A binding site made largely of loops and charged side chains poses a chemical problem: polar groups that give up their water need new partners, and there is little hydrophobic surface to offset the cost. The target here, the small subunit of a bacterial acetolactate synthase, presents such a site to an antibody Fv. The structures and binding outcomes described are all computational predictions, not measurements.

Target sequence: MQHTISVLTEDHPGVLSRLAGLVARRGYNVSSLSVGKTDCKGFSRFTLVVEGDDEAVGQIVKQLEKLVETVEVKKLSNSPFVERWMTLVKVKAPLEIRPLVLQTAEVFRSRVVDVGEEALVFESTGDRGKVQAFLEAVRPFGVLEVASSGAVAMGRGGFAESHPDHGHKVPEYITTHGRK

Starting Fv: VH: EVQLQESGPSLVKPSQTLSLTCSVTGDTSYVTYWSWIRKFPGNKLEYMGYIDEDGDTFYHPSLKSRISITRDTSKNQYYLQLNSVTTEDTATYYCASSLGSVWGAGTTVTVSS VL: DIVLTQSPATLSVTPGDSVSLSCRASQSVGKLLHWYQQKSHESPRLLIKYVKKLESGIPSRFSGSGSGTDFTLSINSVETEDFGMYFCQQLYTNNETFGGGTKLEIK

The two are predicted to dock like this:
């Protein structure tokens, strides 16, 4: 139902506008869009979460690949991948209930990032389910404001060629028993 | 569309400093860094380094002790300085926009006494 | 440093022949590889971005393929204007190294 797409592009002002225009003009149901520079100069990575069947997702991938600035498009949801959402939630927390609000946030490992007179701001970072569960848990106290990064995602596994022995998976052990 | 043109001396004596200017005209809104590249006799290309839109630089490790890339954004000019040149620095020098999309015409520099 | 090895160093052909030029990287560069043509007394001309994306104005007889470490530039039915030097370049690292080049010359 939801598909996560990673798009590596050239990093210049017109790219965002053309990508957004493609999505809007074609009527795709995009629930999340994020962009940031990569570690390689001149490139940016978009993460899109699109709702649709496999045929609709296949079409958006093909159209993204046709953009002049596109380097690579990956449909991450076809294989194991990692996804993170960072969300800031402002919750009513007057002094009389503040300990309860803090205890609830502790269960979800949400971090206090601002202390106001009548409210607390929490950071919740994790997969979409964790962030949604935290939001539902604090809803009874009163949610005043929510701001989210959207999804950031990449495929699992692999390693750079500069680390062909990533994590050194083969120990240096030798057995003198059978190998002599 | 962006245009680049290199300028500077065609002859430099050994041990002197080579100074080149890249003058840029046209639309630079999509350029995020500017590169210097040189081509040796024998058709070997060497990437020398870049300067980006924040003024940060990268230099080829073999040149790092002798090279400087700077800019004047008010003039849309980018500068290459190569200290203590030898005859091995004889090459055609190019500036290029980010990702190698547009190159200058190149300027040939001979290092000889 | 990522080393790009181009082969052959020289390729002598007759116009109308189809050719393939090789570029091999010492480590994976993904799809961050460009191809350039340089004729005598001219600046390098970008032919292909990101392995296979043809630049505007480049004839369709040029094509690229590969990924990771092994890349190929193909010219289907070489024309007389195609003779010159061909270079690959990786853009994966800040040191955007070039291959040693392949000279395409008339037989």
């Amino acid at each position: 139902m939801q598909h996560t797409i990673s798009v590596l592009t050239e990093d210049h002002p017109g790219v965002l506008s053309r990508l957004a225009g493609l999505v809007a003009r074609r009527g795709y149901n995009v629930s999340s869009l994020s962009v940031g520079k990569t570690d390689c100069k001149g490139f940016s990575r978009f993460t899109l979460v699109v709702e649709g069947d496999d045929e609709a997702v296949g079409q958006i991938v093909k159209q993204l690949e046709k953009l002049v600035e596109t380097v690579e498009v990956k449909k991450l949801s076809n294989s194991p991948f990692v996804e993170r959402w960072m969300t800031l939630v402002k919750v009513k927390a007057p002094l009389e209930i503040r300990p309860l609000v803090l205890q609830t946030a502790e269960v979800f490992r949400s971090r206090v990032v601002d202390v106001g007179e009548e409210a607390l701001v929490f950071e919740s970072t994790g997969d979409r389910g964790k962030v949604q569960a935290f939001l539902e848990a604090v809803r009874p106290f009163g949610v005043l404001e929510v701001a989210s990064s959207g999804a950031v995602a990449m495929g699992r596994g692999g390693f750079a060629e500069s680390h062909p022995d990533h994590g050194h998976k083969v120990p240096e052990y030798i057995t003198t028993h059978g190998r002599k | 569309e962006v245009q680049l043109q290199e300028s500077g001396p065609s002859l430099v004596k050994p041990s002197q400093t080579l100074s080149l200017t890249c003058s840029v005209t046209g639309d630079t809104s999509y350029v995020t860094y500017w590169s210097w590249i040189r081509k040796f006799p024998g058709n070997k290309l060497e990437y020398m380094g870049y300067i980006d839109e924040d003024g940060d630089t990268f230099y080829h490790p073999s040149l790092k002790s002798r090279i400087s890339i700077t800019r004047d954004t008010s003039k849309n000019q980018y500068y290459l300085q190569l200290n203590s040149v030898t005859t091995e620095d004889t090459a055609t020098y190019y500036c290029a926009s980010s990702l190698g999309s547009v190159w200058g015409a190149g300027t040939t520099v001979t290092v000889s006494s | 440093d990522i080393v790009l090895t181009q082969s052959p160093a020289t390729l002598s052909v007759t116009p109308g022949d189809s050719v393939s030029l090789s570029c091999r990287a010492s480590q994976s560069v993904g799809k961050l590889l460009h191809w350039y043509q340089q004729k005598s007394h001219e600046s390098p001309r970008l032919l292909i971005k990101y392995v296979k994306k043809l630049e505007s104005g480049i004839p369709s007889r040029f094509s690229g393929s590969g990924s990771g470490t092994d890349f190929t530039l193909s010219i289907n039915s070489v024309e007389t204007e195609d003779f010159g030097m061909y270079f690959c370049q990786q853009l994966y690292t800040n040191n955007e190294t070039f291959g040693g080049g392949t000279k395409l010359e008339i037989k």

Numbering runs sequentially along each chain, not by an antibody convention. Residues marked heavy or light belong to the Fv. Each candidate is made from, and compared with, the template, meaning the best design so far.

Initially, light Tyr50 and Leu32 and heavy Leu99 lie against target Phe43, while light Lys49 and Tyr50 engage target Glu10. Heavy Tyr33 and Tyr50 contact target Lys41, heavy Tyr30 meets target His12, and heavy Glu53 pairs with target Lys37. Light Lys53 hydrogen-bonds to the backbone of target Glu65, Leu67 and Thr70.

The first candidate combines light Lys49 to His (framework) with light Tyr92 to Asp (CDR-L3) and is expected to reduce affinity. No reliable binding mode emerges. Lys49 forms a salt bridge with target Glu10 that a shorter, mostly neutral histidine would struggle to keep, whereas Tyr92 only grazes target Cys40. The lost charge pair is the likelier cause, and the template stands.

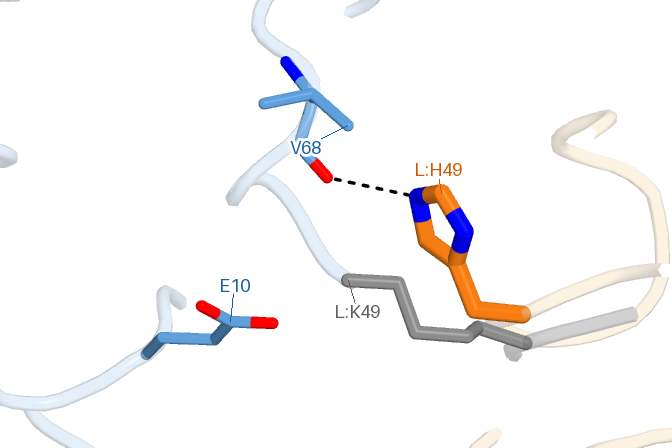
Light Lys49 to His near target Glu10 and Val68, with the old side chain gray, the new one orange and target residues blue. Throughout, dashed lines are the polar contacts of just the one model drawn; the discussion ignores those that don't recur across predictions.

Heavy Tyr30 to Asn (CDR-H1) with heavy Leu99 to His (CDR-H3) is expected to enhance affinity. Asn30 keeps the tyrosine's contact with target His12 and adds a hydrogen bond. His99 still meets target Glu10 and Phe43 and also reaches Gly42. Both polar side chains plausibly suit these partly exposed positions, though their contributions cannot be separated. This candidate becomes the template.

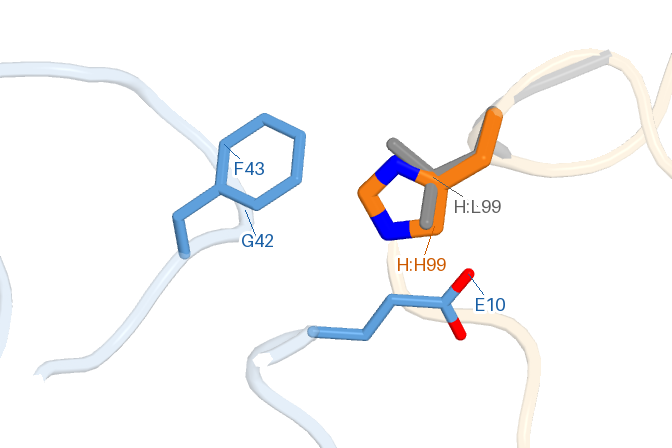
Heavy Leu99 to His, overlaid beside target Glu10, Gly42 and Phe43.

With heavy Tyr50 to Phe (CDR-H2) and light Lys53 to Ser (CDR-L2), predicted affinity falls sharply. Phe50 still rests on target Lys41, but Ser53 loses the lysine's hydrogen bonds to the target backbone at Glu65 and Leu67, probably for lack of reach. The bond from heavy Asn30 to target His12 also disappears, and a new salt bridge between heavy Asp52 and target Lys41 does not compensate. Neither replacement is kept.

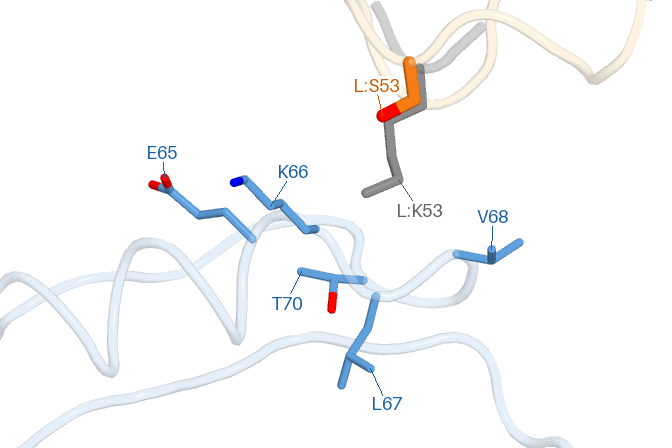
Light Lys53 to Ser beside target Glu65 through Val68 and Thr70.

Replacing heavy Ser101 with Phe (CDR-H3) and light Asn95 with Leu (CDR-L3) is expected to enhance affinity. Serine makes no lasting contact, whereas Phe101 lies against target Glu10, which heavy His99 now releases. Light Lys49 gains a hydrogen bond to the backbone of target Val68. Light position 95 stays off the target, so the added ring is the more plausible contributor. Both replacements enter the template.

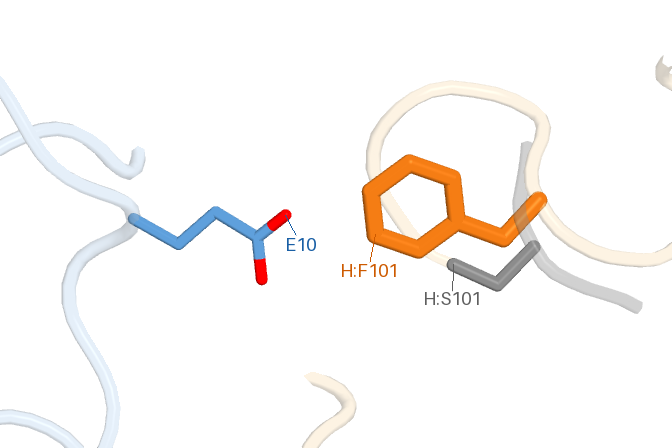
Heavy Ser101 to Phe beside target Glu10.

Heavy Tyr50 to Ile, together with light Tyr50 to Phe (CDR-L2), is expected to reduce affinity greatly. The complex cannot be placed with confidence. In the template, light Tyr50 covers target Phe43 and Val71 and hydrogen-bonds to Glu10, a bond phenylalanine cannot make. Isoleucine also removes an aromatic face from target Lys41. Either loss could matter, and the candidate is discarded.

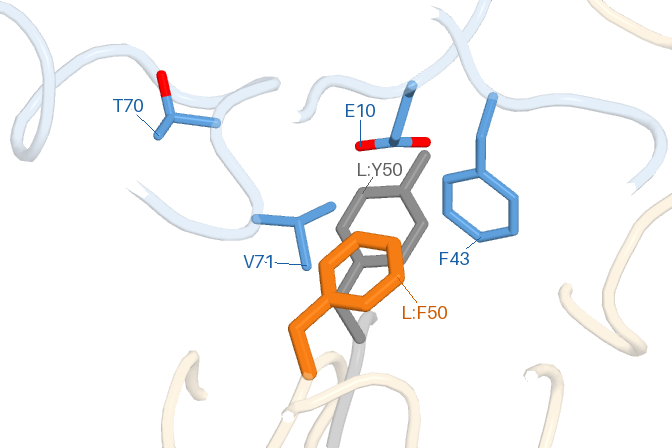
Light Tyr50 to Phe with target Glu10, Phe43, Thr70 and Val71.

Heavy Asn30 to Asp and heavy Tyr33 to Arg, both in CDR-H1, bring a large predicted loss of affinity. No dependable pose is found. Aspartate lacks the amide donor that Asn30 may use toward target His12, and arginine puts a positive charge where Tyr33 lies against target Lys41. Repulsion is a reasonable but unconfirmed explanation. The template is retained.

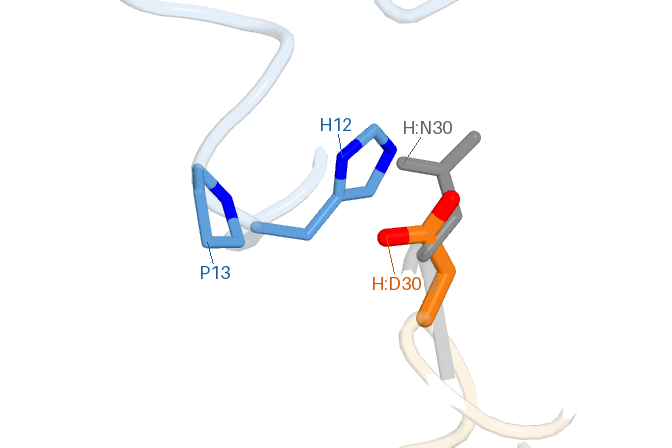
Heavy Asn30 to Asp near target His12 and Pro13.

The candidate bearing heavy Tyr33 to Lys and light Tyr50 to Gln is also expected to bind far more weakly. Its orientation is unresolved. Lysine would confront target Lys41 with like charge, and glutamine, although able to hydrogen-bond, offers no ring to target Phe43 and Val71. Both are dropped.

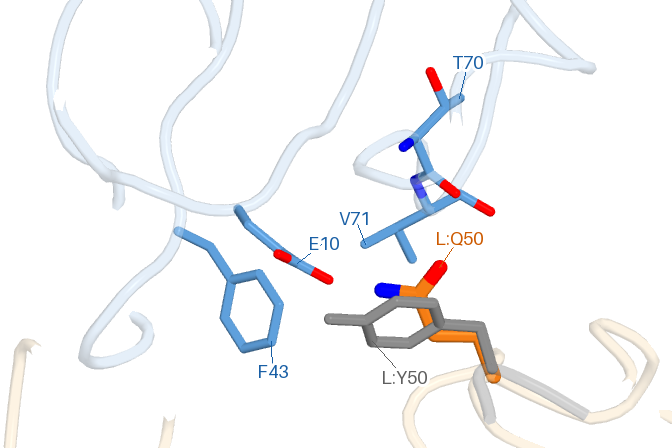
Light Tyr50 to Gln, overlaid on the template pose with target Glu10, Phe43, Thr70 and Val71.

Heavy Tyr50 to Gln with light Thr93 to Lys (CDR-L3) is expected to reduce affinity. Gln50 only brushes target Lys41, the backbone hydrogen bond from light position 93 to that lysine is lost, and heavy Tyr33 leaves it too. Heavy His99 loses the template's bond to the backbone of target Gly42. The hold on this loop appears to loosen as a whole, and the template stays.

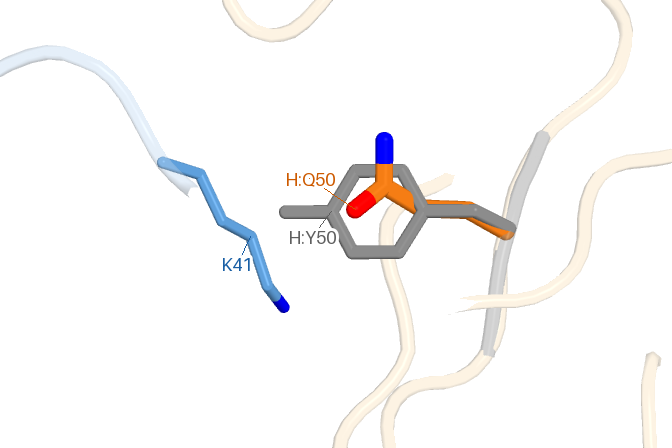
Heavy Tyr50 to Gln beside target Lys41.

For light Lys31 to Val (CDR-L1) with light Tyr50 to Ser, the expected outcome is a steep drop in affinity. The model settles on no credible complex. Lys31 only skims target Val71 and Glu72, so the larger loss is probably Tyr50: serine keeps a hydroxyl but has neither the reach nor the ring. The pair is rejected.

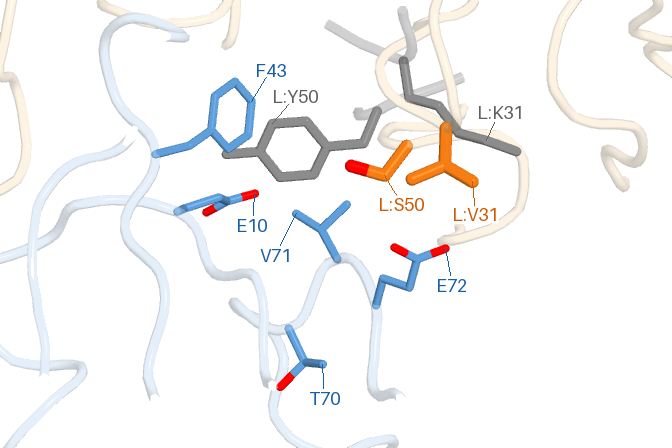
Light Tyr50 to Ser and Lys31 to Val near target Glu10, Phe43 and Thr70 through Glu72.

Heavy Phe101 to Met with light Tyr92 to His leaves predicted affinity essentially unchanged. Contacts with target Glu10 and Cys40, respectively, become marginal, while the backbone of light Asn94 gains a hydrogen bond to target Lys41. Either that bond offsets the losses or these positions tolerate other sizeable side chains. The template is not replaced.

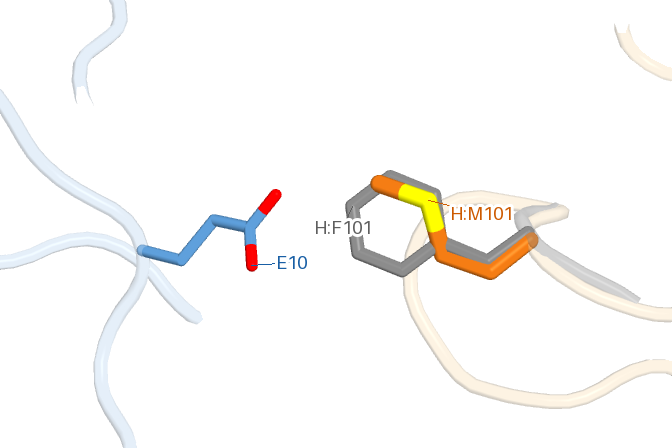
Heavy Phe101 to Met, overlaid beside target Glu10.

A reduction in affinity is expected from heavy His99 to Gln with light Leu32 to Ile (CDR-L1). Both new residues still touch target Phe43, but Gln99 loses the packing and backbone hydrogen bond at target Gly42, and Ile32 loses target Cys40 and Val71. Light Lys49 also releases target Val68. Shape seems to matter even between similar side chains, and the template is kept.

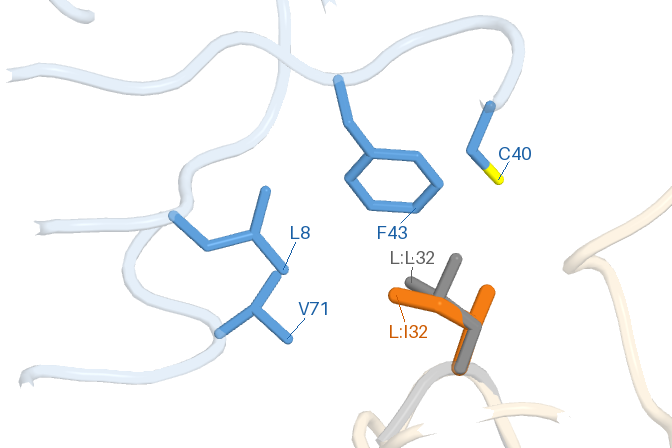
Light Leu32 to Ile, overlaid with target Leu8, Cys40, Phe43 and Val71.

Heavy Thr32 to Asn (CDR-H1) with light Glu55 to Met (CDR-L2) is expected to enhance affinity. Threonine makes only glancing contacts, whereas Asn32 hydrogen-bonds to the backbone of target Asp11 and rests on Gly42. The longer amide apparently bridges the two target loops. Light position 55 has no stable contact before or after, so contacts cannot explain any contribution from it. Both replacements are carried forward.

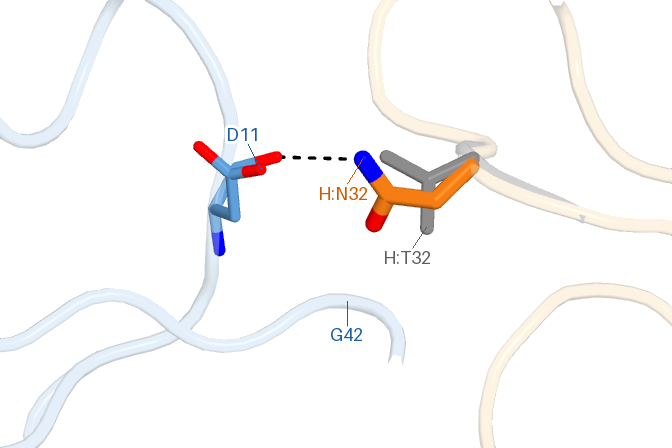
Heavy Thr32 to Asn, overlaid with target Asp11 and Gly42.

When heavy Tyr33 to Gln accompanies light Asn94 to Gln (CDR-L3), affinity is expected to fall substantially. Neither glutamine holds target Lys41, which Tyr33 packs against and Asn94 just grazes. Heavy Asn32 and His99 also lose target Gly42, despite a new salt bridge from heavy Asp52 to target Lys41. Since glutamine is neutral, loss of the ring, beyond any repulsion, may explain the results at heavy position 33. The template remains.

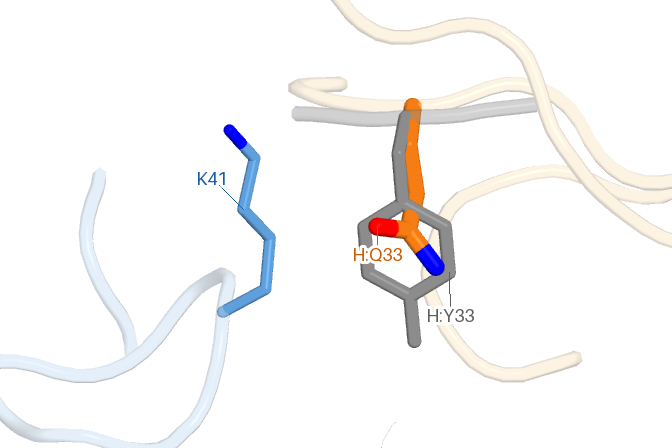
Heavy Tyr33 to Gln beside target Lys41.

Heavy Phe101 to Val with light Leu32 to Glu is expected to reduce affinity. Valine no longer reaches target Glu10, and glutamate makes only faint contact with target Leu8, Phe43 and Val71, a nonpolar patch that should disfavor a carboxylate. The pose shifts, and light framework residues Ser7, Pro8 and Leu11 separate from target Tyr173. The candidate is set aside.

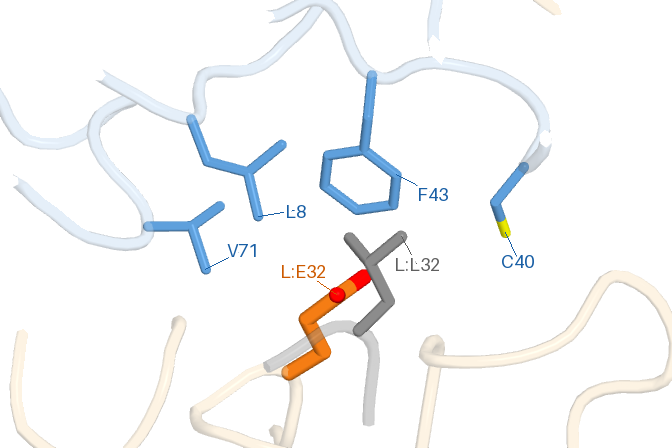
Light Leu32 to Glu with target Leu8, Cys40, Phe43 and Val71.

Light Lys31 to Phe with light Tyr50 to Lys is expected to cost a great deal of affinity. No convincing pose results. Phenylalanine removes a positive charge beside target Glu72. Lysine at position 50 could in principle pair with target Glu10, but would replace the ring covering Phe43 and Val71. Neither replacement is adopted.

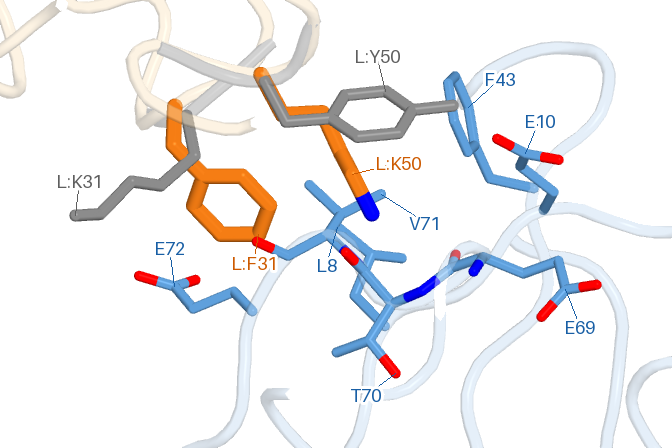
Light Tyr50 to Lys and Lys31 to Phe, overlaid on the template pose near target Glu10, Phe43, Val71 and Glu72.

No appreciable change in affinity is expected from heavy Phe58 to Asp (CDR-H2) with light Val29 to Ile (CDR-L1). Neither position engages the target before or after. Nearby, light Asn94 gains contact with target Lys41 as light Thr93 loses it, and packing on target Cys40 is lost. These changes may roughly cancel, and the template stands.

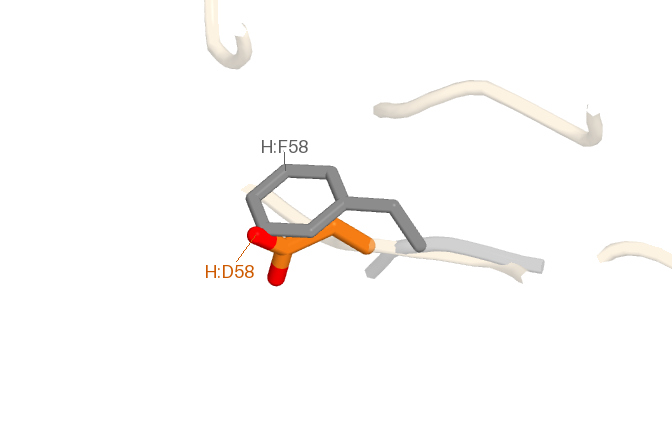
Heavy Phe58 to Asp, with no target residue close enough to be drawn.

The best design overall carries heavy Tyr30 to Asn, Thr32 to Asn, Leu99 to His and Ser101 to Phe, with light Glu55 to Met and Asn95 to Leu. It is expected to bind much more strongly than the starting Fv, although its interface is predicted with only moderate confidence.

Final Fv: VH: EVQLQESGPSLVKPSQTLSLTCSVTGDTSNVNYWSWIRKFPGNKLEYMGYIDEDGDTFYHPSLKSRISITRDTSKNQYYLQLNSVTTEDTATYYCASSHGFVWGAGTTVTVSS VL: DIVLTQSPATLSVTPGDSVSLSCRASQSVGKLLHWYQQKSHESPRLLIKYVKKLMSGIPSRFSGSGSGTDFTLSINSVETEDFGMYFCQQLYTNLETFGGGTKLEIK

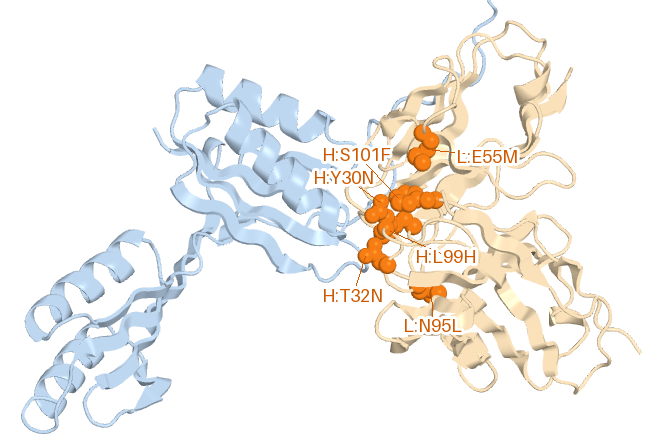
The final complex, with the target pale blue, the Fv pale orange and side chains that differ from the start as orange spheres.

Because replacements come in pairs, preferences at single positions are inferences. The predictions favor a nonpolar center on target Phe43 and Val71, supplied by light Leu32 and Tyr50. That tyrosine offers both a ring and a hydroxyl for target Glu10, and every candidate replacing it has far lower predicted affinity. They also favor long, positive side chains at light positions 49 and 53, for target Glu10 and the backbone from Glu65 to Thr70, and tyrosines at heavy positions 33 and 50 against target Lys41, which light Glu96 pairs with.

Around this center, the predictions favor neutral hydrogen-bonding residues: heavy Asn30 for target His12, heavy Asn32 for the backbone of target Asp11, and heavy His99 for that of target Gly42. Heavy position 101 appears to suit a large nonpolar residue, Phe or Met. The light framework also contacts target Tyr173 to Thr175, but no replacement tests that patch directly. The predictions argue against removing the central tyrosines, shortening light Lys49 or Lys53, adding positive charge beside target Lys41, or placing a carboxylate on the nonpolar center.